# Mutating a nanobody against bacterial dihydrofolate reductase

A methionine on a helix of bacterial dihydrofolate reductase lay at the heart of this binding site, with residues from all three of a nanobody's binding loops (CDRs) gathered around it. All structures and binding outcomes here were computed, not measured.

Target sequence: MISIVAAMDPNCLIGRNHSMPWSCPADLAHFRQLTLHHHLLMGRRTYEHLPKPLDQRVLHIASRTPLQDSHIQSCTDADALLQEWKVKEETLYVCGGAMIYACALPYADELWITEIEQTYEEDTWFPAFDKGAFLVVSKEQKEGCIVIHYRKR

Starting nanobody: EVQLVESGGGLVQPGGSLTLSCAASGFTFSDTDLAWYRQAPGKKRELVAGIDTDGYLLYADSVKGRFTISRDNAKNSVYLQMNSLRAEDTAVYYCAALFAIPRYLILYIYWGQGTLVTVSS

The predicted pose of the binder on its target:
């Protein structure tokens, strides 16, 4: 099962602001609770910019050159990994970056989207996924964010 | 303003080859992931190949071993070498710039205008 986990800021969508220096403790707690003891797929840049090590998870890091890090598994073919996990009962959580999200979207069974601030849908330039292909399963208000769970129709 | 301009499409016989080019401007090319997508008539646009800033390569199964993506940061250009072309490769091919902010991401995709590739006898 393939599950995409991402956070969104409506102002980044509008202004093309590629810098997000703030943190949301509720989103970080949600991410940990969701992914703990599971397999994660992310790109090398995303892994290298993590604010804290991700313990108690199996990290598959998409990289051309294997990282010298005994705590991760190198992945040289993200599409093959996604195909393998698509048919499993176990969940592979996909955690970015841009090319990894783009690769994973056709396989996604569900999305976990954290909206940091109220979303202004009229201001969205390029939605990351076709919302018509997914059903909203839940919306959960947390301190400073809303977590939206989408499931493939 | 982000601009992506594809070229190199055309009519080719099965088994032939084409090289697609994409000239990019309006963003920091060397910091941006790039991809080729294609859309056949009546089908959804699909990812064909991707290349990140570190040279990590990704290919759809249908093109592995036949297509090669590359980038030239000095020329702000991305290329798709297509070999052993088949009728099912007939599509409009789009250059794409993929933007992501670490850990707070919805994927942004900027598209070129597309270039038509027709594979026919």
């Amino acid at each position: 099962m393939i599950s995409i986990v991402a956070a969104m800021d409506p102002n980044c969508l509008i202004g093309r602001n590629h810098s997000m220096p703030w943190s949301c403790p509720a989103d970080l707690a949600h991410f940990r609770q969701l992914t703990l003891h599971h397999h994660l797929l992310m790109g090398r840049r995303t892994y290298e910019h993590l604010p804290k090590p991700l313990d108690q998870r199996v990290l598959h890091i998409a990289s051309r050159t294997p990282l010298q890090d005994s705590h991760i598994q190198s992945c040289t073919d993200a599409d093959a990994l996604l195909q393998e996990w698509k048919v499993k009962e176990e969940t592979l959580y996909v955690c970015g970056g841009a090319m990894i999200y783009a690769c994973a979207l056709p396989y996604a069974d569900e999305l976990w989207i954290t909206e940091i601030e109220q979303t202004y849908e009229e201001d969205t330039w390029f939605p990351a996924f076709d919302k018509g292909a997914f059903l909203v399963v839940s919306k959960e208000q947390k301190e400073g964010c809303i977590v939206i769970h989408y499931r493939k129709r | 303003e982000v601009q992506l301009v594809e070229s190199g499409g055309g009519l080719v016989q099965p088994g032939g080859s084409l090289t697609l080019s994409c000239a990019a401007s309006g963003f920091t090319f060397s910091d941006t992931d790039l991809a080729w997508y294609r859309q056949a008539p009546g089908k959804k646009r699909e990812l064909v190949a991707g290349i990140d800033t570190d040279g990590y390569l990704l290919y759809a199964d249908s093109v592995k071993g036949r297509f090669t993506i590359s980038r030239d940061n000095a020329k702000n250009s991305v290329y798709l070498q297509m070999n052993s072309l088949r009728a099912e490769d007939t599509a409009v091919y789009y250059c794409a710039a993929l933007f992501a902010i670490p850990r707070y991401l919805i994927l942004y995709i900027y598209w070129g205008q597309g270039t038509l590739v027709t594979v026919s006898s």

Numbering runs sequentially along each chain, without an antibody scheme. The methionine, target Met99, was contacted by binder Asp33, Asp52, Tyr56, Leu58 and Leu98, while CDR3 also reached toward target Ala7 and Cys12. Each variant was made from the baseline, the best design so far, and compared with it.

## Y104H and L107I

The Y104H/L107I variant underperformed the baseline in predicted binding. In CDR3, Tyr104 had packed against target Ala7 and hydrogen-bonded to the backbone of Trp22, while binder Leu107 lay against target Ala98 and Tyr101. Histidine has less reach than tyrosine, and isoleucine branches closer to the backbone than leucine. Either could have spoiled the fit, but the variant could not be placed reliably.

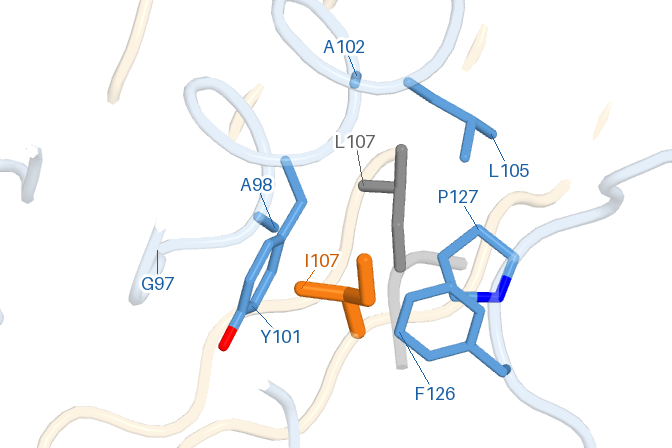
L107I near target Ala98, Tyr101 and Ala102, with the old side chain gray, the new one orange and target residues blue. Each close-up shows one of several predicted models, with close polar atoms joined by dashes; only those that persist from model to model count as bonds in the text.

## Y110V

Y110V in the binder's CDR3 left predicted binding about as it was. Tyr110 had rested against target Arg16 and hydrogen-bonded to it, whereas the small valine held no steady contact. Elsewhere, binder Arg103 gained packing with target Pro21, and binder Gly55 and Tyr104 lost hydrogen bonds. The tyrosine's contact seemed dispensable or compensated, but without a gain the baseline stayed unchanged.

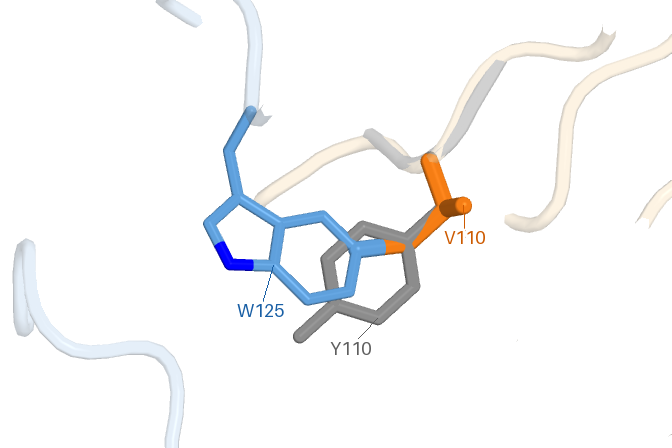
Y110V near target Trp125, with the old binder laid onto the new pose.

## L58Y and L98N

In brief, the prediction for L58Y with L98N was far worse. Leu58 in CDR2 had touched target Met99 and Cys103, and Leu98 in CDR3 had covered target Ala98 and Met99. No trustworthy arrangement emerged for the variant. Tyrosine may have crowded this nonpolar helix face, or asparagine may have been too polar for it.

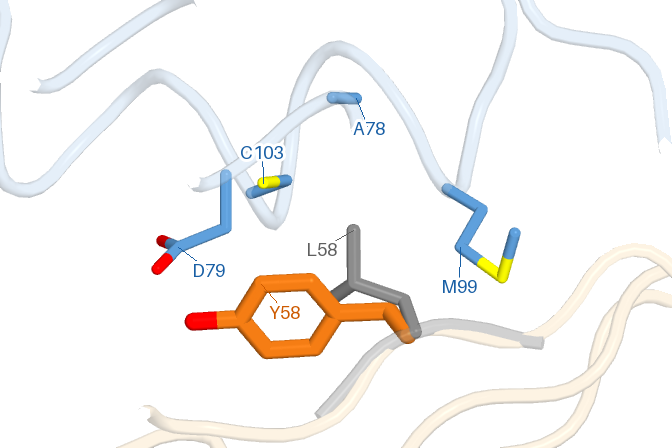
L58Y among target Ala78, Asp79, Met99 and Cys103, with the variant laid onto the earlier pose.

## D33Q and Y56L

Against the baseline, D33Q with Y56L was predicted to be much weaker. Asp33 in CDR1 had hydrogen-bonded to the backbone of target Met99. Tyr56 in CDR2 had nestled among target Ala62, Ser63, Arg64, Thr76 and Met99, bonding to the backbone of Ala78. Glutamine is longer than aspartate and uncharged, and leucine lacks tyrosine's ring and hydroxyl. Both bonds were therefore at risk, though the new complex was too uncertain to inspect.

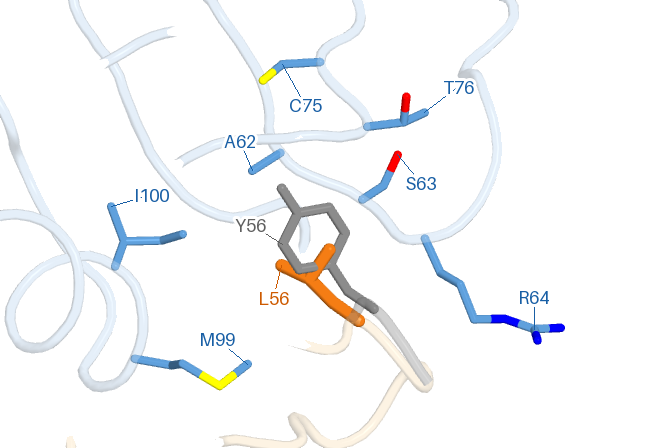
Y56L beside target Ala62, Ser63, Arg64, Thr76 and Met99.

## L105Y

With L105Y, modelled binding suffered. Leu105 in CDR3 had formed a backbone-to-backbone hydrogen bond with target Ala7 and leaned on Tyr101. Tyrosine packed against target Ala6, Ala7 and Tyr101 and hydrogen-bonded to Asp27, but the backbone bond disappeared. Fitting the larger ring may have cost more than the added contacts returned.

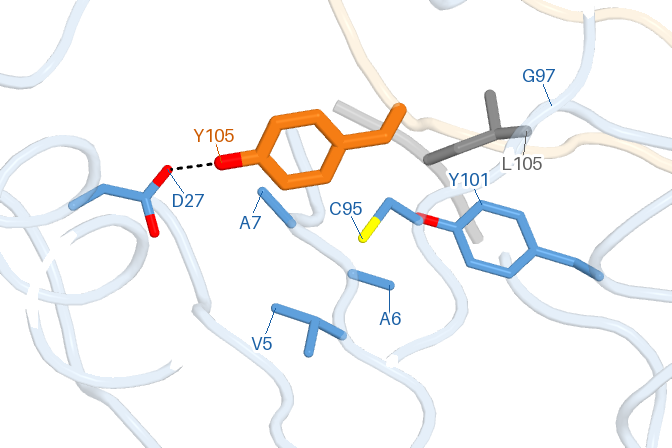
L105Y among target Ala6, Ala7, Asp27 and Tyr101.

## L98V

According to the model, L98V likely diminished binding greatly. Binder Leu98 had lain across target Ala98 and Met99, and with valine the nanobody found no dependable placement. Valine is also hydrophobic, but shorter and branched nearer the backbone. This lone mutation suggested that the position needed leucine's reach and shape as well as its nonpolar character.

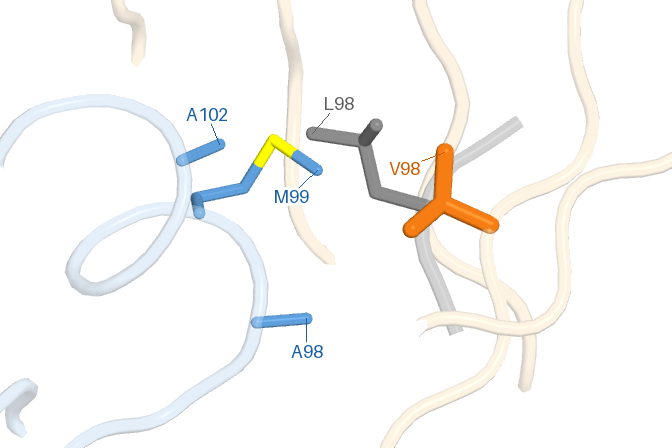
L98V facing target Ala98, Met99 and Ala102.

## Y108E

The Y108E variant's computed binding fell short of the baseline's. Tyr108 in CDR3 had hydrogen-bonded to the backbone of target Cys12 and Leu13, while the glutamate's contacts could not be assigned with confidence. A charged glutamate side chain cannot donate a hydrogen bond as tyrosine can, which may have mattered in this arrangement of the loop.

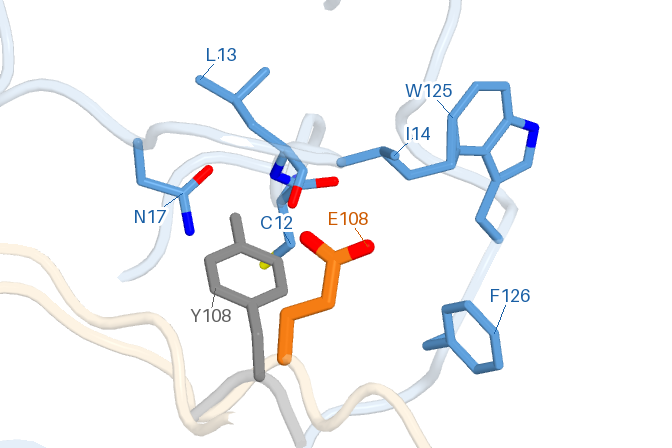
Y108E near target Cys12, Leu13 and Trp125.

## L57T

L57T in the binder's CDR2 left modelled binding essentially unchanged. Leu57 had only grazed target Arg64, and the smaller, polar threonine made no lasting contact. There was apparently little to lose or gain here, and the mutation was not kept.

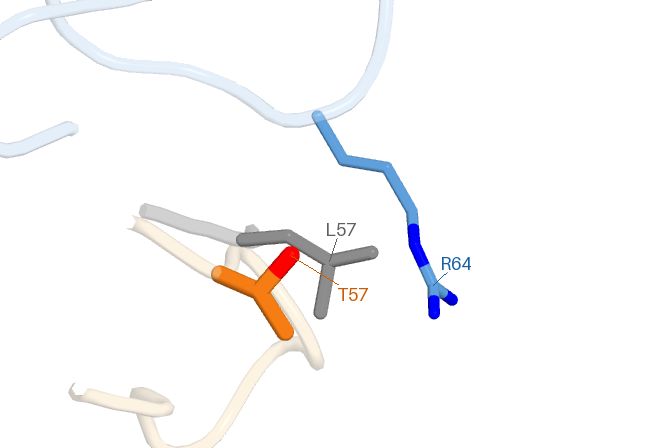
L57T beside target Arg64.

## I101F and L107D

The computed verdict on I101F with L107D was far worse. In CDR3, Ile101 had contacted target Cys12, and Leu107 had rested on target Ala98 and Tyr101. The variant yielded no credible complex. Burying aspartate's charge against that helix would probably be costly, although the bulkier phenylalanine could also have contributed.

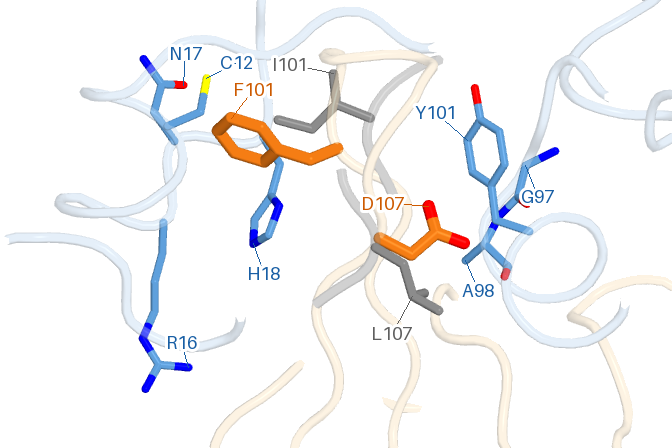
L107D and I101F near target Cys12, Ala98 and Tyr101, with the variant laid onto the earlier pose.

## P102R and I106F

Compared with the baseline, P102R with I106F was predicted to bind more strongly. In CDR3, Pro102 had just brushed target His49, whereas arginine packed against target Pro21. Binder Ile106 had touched target Met8, whereas phenylalanine reached target Ile4, Ala6, Tyr101 and Phe129, a largely hydrophobic group well suited to an aromatic ring.

Backbone pairing with target Ala7 passed from binder Leu105 to Tyr104 and Phe106, and binder Tyr108 gained a bond to the backbone of target Asp9. Neither mutation could be credited alone, and both entered the baseline.

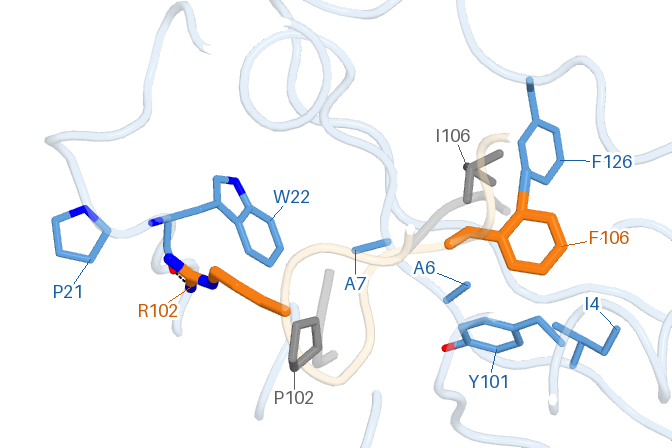
I106F and P102R with target Ile4, Ala6, Ala7, Pro21 and Tyr101.

## L57K and Y104V

With L57K and Y104V, predicted binding was largely unaffected. Binder position 57 still had no steady partner. Binder Tyr104 had packed against target Phe31 and bonded through its backbone to Ala7 and Tyr101; valine instead touched target Met8 and Asp9. Binder Phe106 traded target Ile4 and Ala6 for Trp125, while binder Leu47 and Leu105 gained packing. The changes may have balanced, and neither mutation was retained.

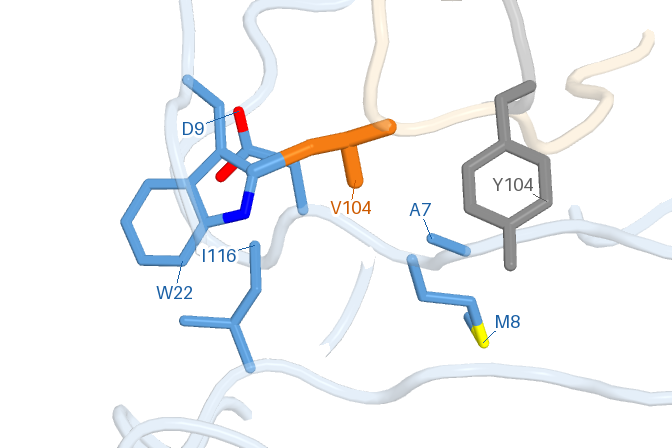
Y104V near target Ala7, Met8 and Asp9, with the old binder laid onto the new pose.

## R103L and Y104M

The R103L/Y104M variant fell far below the baseline in predicted binding. Arg103 in CDR3 had packed against target Thr46 and Leu50, and leucine kept only the latter. Methionine preserved binder Tyr104's contacts with target Ala7 and Phe31, but not its bond to Tyr101. Binder Phe106 lost target Ile4, while binder Arg102 gained a salt bridge with target Asp9. These modest changes did not explain so large a drop.

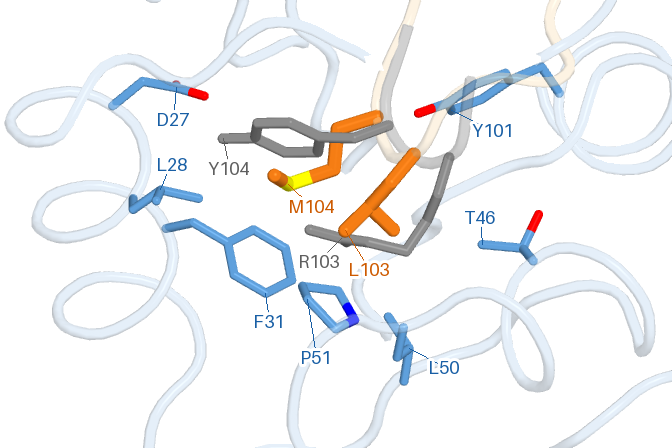
Y104M and R103L among target Phe31, Thr46, Leu50 and Tyr101.

## D52L and R102W

D52L and R102W in the binder sharply weakened computed binding. Asp52 in CDR2 had flanked target Met99, and Arg102 in CDR3 had lain against target Pro21. Both mutations replaced a charge with a hydrophobic group, and tryptophan added rigid bulk. The model could not settle on a binding geometry, leaving the cause unresolved.

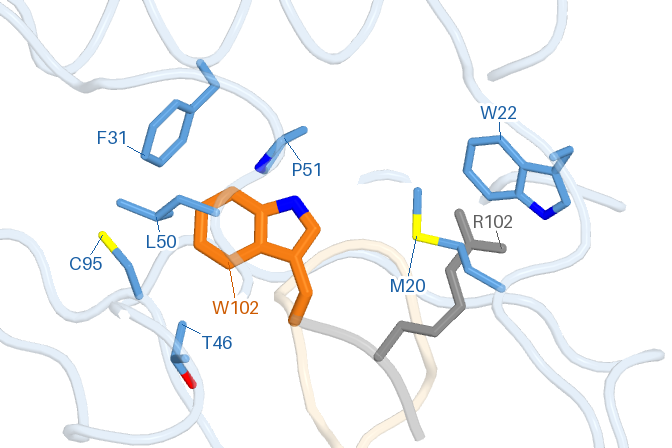
R102W near target Met20, Trp22, Phe31 and Leu50.

## Y104S and F106L

In a word, the prediction for Y104S with F106L was worse. Serine gave up binder Tyr104's contacts with target Ala7, Phe31 and Tyr101 and scarcely reached Cys12. Leucine kept none of binder Phe106's steady contacts, although binder Leu105 moved against target Ala6 and Tyr101. Shrinking both aromatic residues together may have unseated this stretch of CDR3.

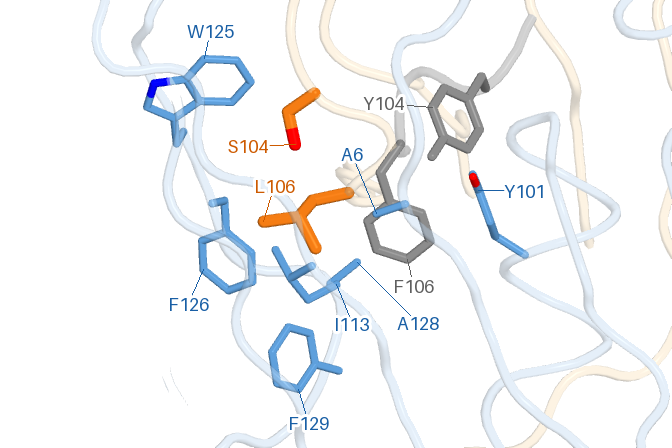
F106L and Y104S with target Ala6, Tyr101, Ile113 and Phe129.

## Y108E alongside Arg102 and Phe106

Set against this baseline, Y108E came out stronger in the prediction and was carried forward. Binder Tyr108 had bonded to the backbone of target Asp9 and touched Leu13 and Trp125; glutamate kept only Trp125. The pose shifted, so that binder Leu47 met target Cys103, binder Ile101 met target Met8, and binder Tyr56 bonded to the backbone of target Asp77. Backbone pairing with target Ala7 was lost, as was binder Thr53's bond to target Arg45.

The same mutation had hurt the starting design. Its benefit here probably depended on the altered CDR3 and the new pose, since glutamate's own contact explained little.

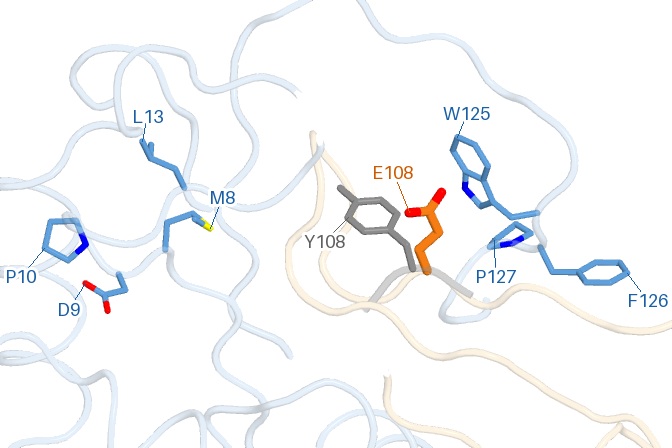
Y108E near target Asp9, Leu13 and Trp125.

## D33L and G50I

With D33L and G50I, modelled binding suffered badly. Leucine's side chain could not reproduce binder Asp33's hydrogen bond to the backbone of target Met99. Gly50 in CDR2 had made only glancing contact with that methionine, and isoleucine may have intruded on its space. Without a reliable structure for the variant, both explanations remained inferences.

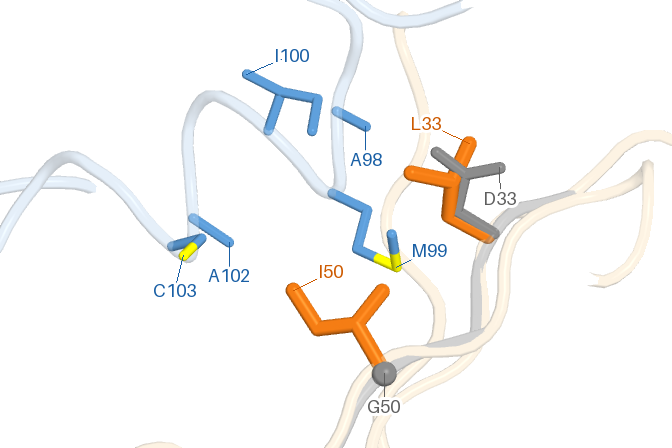
D33L and G50I around target Ala98, Met99 and Cys103, with the variant laid onto the earlier pose.

## I101G and F106L

By the model's account, I101G with F106L likely had little effect on binding. Glycine surrendered binder Ile101's packing with target Met8 and Tyr101 and only skimmed Cys12. Leucine at binder position 106 touched less of the target than phenylalanine had, but this time held Ile4, Ala6 and Tyr101. That core may have sufficed in this pose. The baseline was left alone.

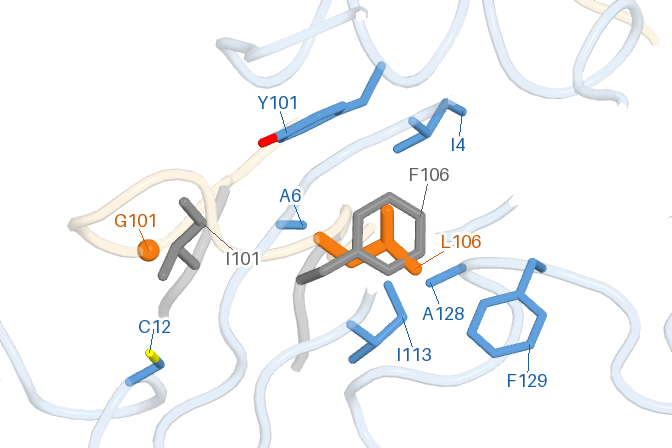
F106L and I101G with target Ile4, Ala6, Cys12 and Tyr101.

## A100I and Y104T

The A100I/Y104T variant outperformed the baseline in predicted binding. In CDR3, isoleucine kept Ala100's contacts with target Ala98 and Tyr101, though not Gly97. Binder Tyr104 had lain against target Ile116, Gln118 and Tyr120 and bonded to the backbone of Thr119; threonine instead touched target Ile113.

As the pose shifted, binder Arg103 paired backbones with target Ile116, binder Leu105 settled against target Ala6 and Ala7, and binder Ile101 lost its packing. Both new side chains favor an extended backbone, which may have helped CDR3 lie along the target strand. Their effects were not separated, and both were kept.

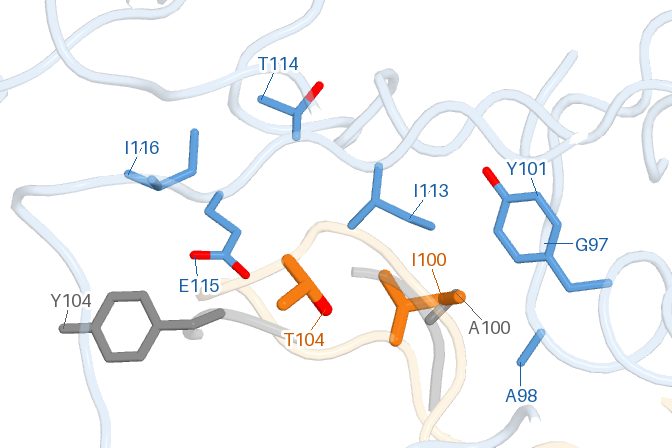
A100I and Y104T with target Ala98, Tyr101, Ile113 and Ile116.

## The design with A100I, P102R, Y104T, I106F and Y108E

The best design carried these five CDR3 mutations. It was predicted to bind far better than the start, with a confidently modelled interface.

Final sequence: EVQLVESGGGLVQPGGSLTLSCAASGFTFSDTDLAWYRQAPGKKRELVAGIDTDGYLLYADSVKGRFTISRDNAKNSVYLQMNSLRAEDTAVYYCAALFIIRRTLFLEIYWGQGTLVTVSS

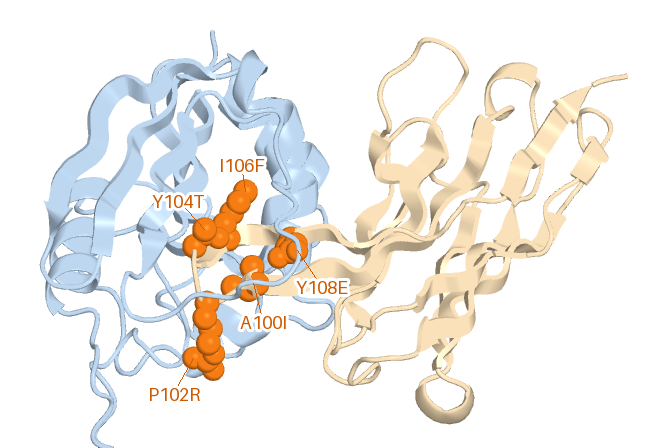
The final complex, with the target pale blue, the binder pale orange and side chains that differ from the start as orange spheres.

## What this target wanted from a binder

The predictions favored preserving the fit around target Met99: a hydrogen-bonding aspartate at binder position 33, an aromatic ring with a hydroxyl at 56, Asp52 and a small Gly50 nearby, and leucines at 58, 98 and 107 along the target helix. Of these, only Leu98 was tested alone. In the framework, Asp61 and Lys64 supplied polar contacts to target Gln83 and Asp77, respectively.

In CDR3, the predictions favored a hydrophobic residue at 106 reaching target Ile4, Ala6 and Tyr101. Phenylalanine filled that role in the best design, supported by nonpolar binder Ile100 and Leu105, with binder Arg103 and Thr104 along the target strand. Binder positions 57 and 110 tolerated the substitutions tried, while the preference at 108 depended on the surrounding loop. The predictions argued against shortening binder Leu98 or enlarging Leu105 to tyrosine and, less certainly, against adding bulk around target Met99 or placing polar side chains where leucines met its helix.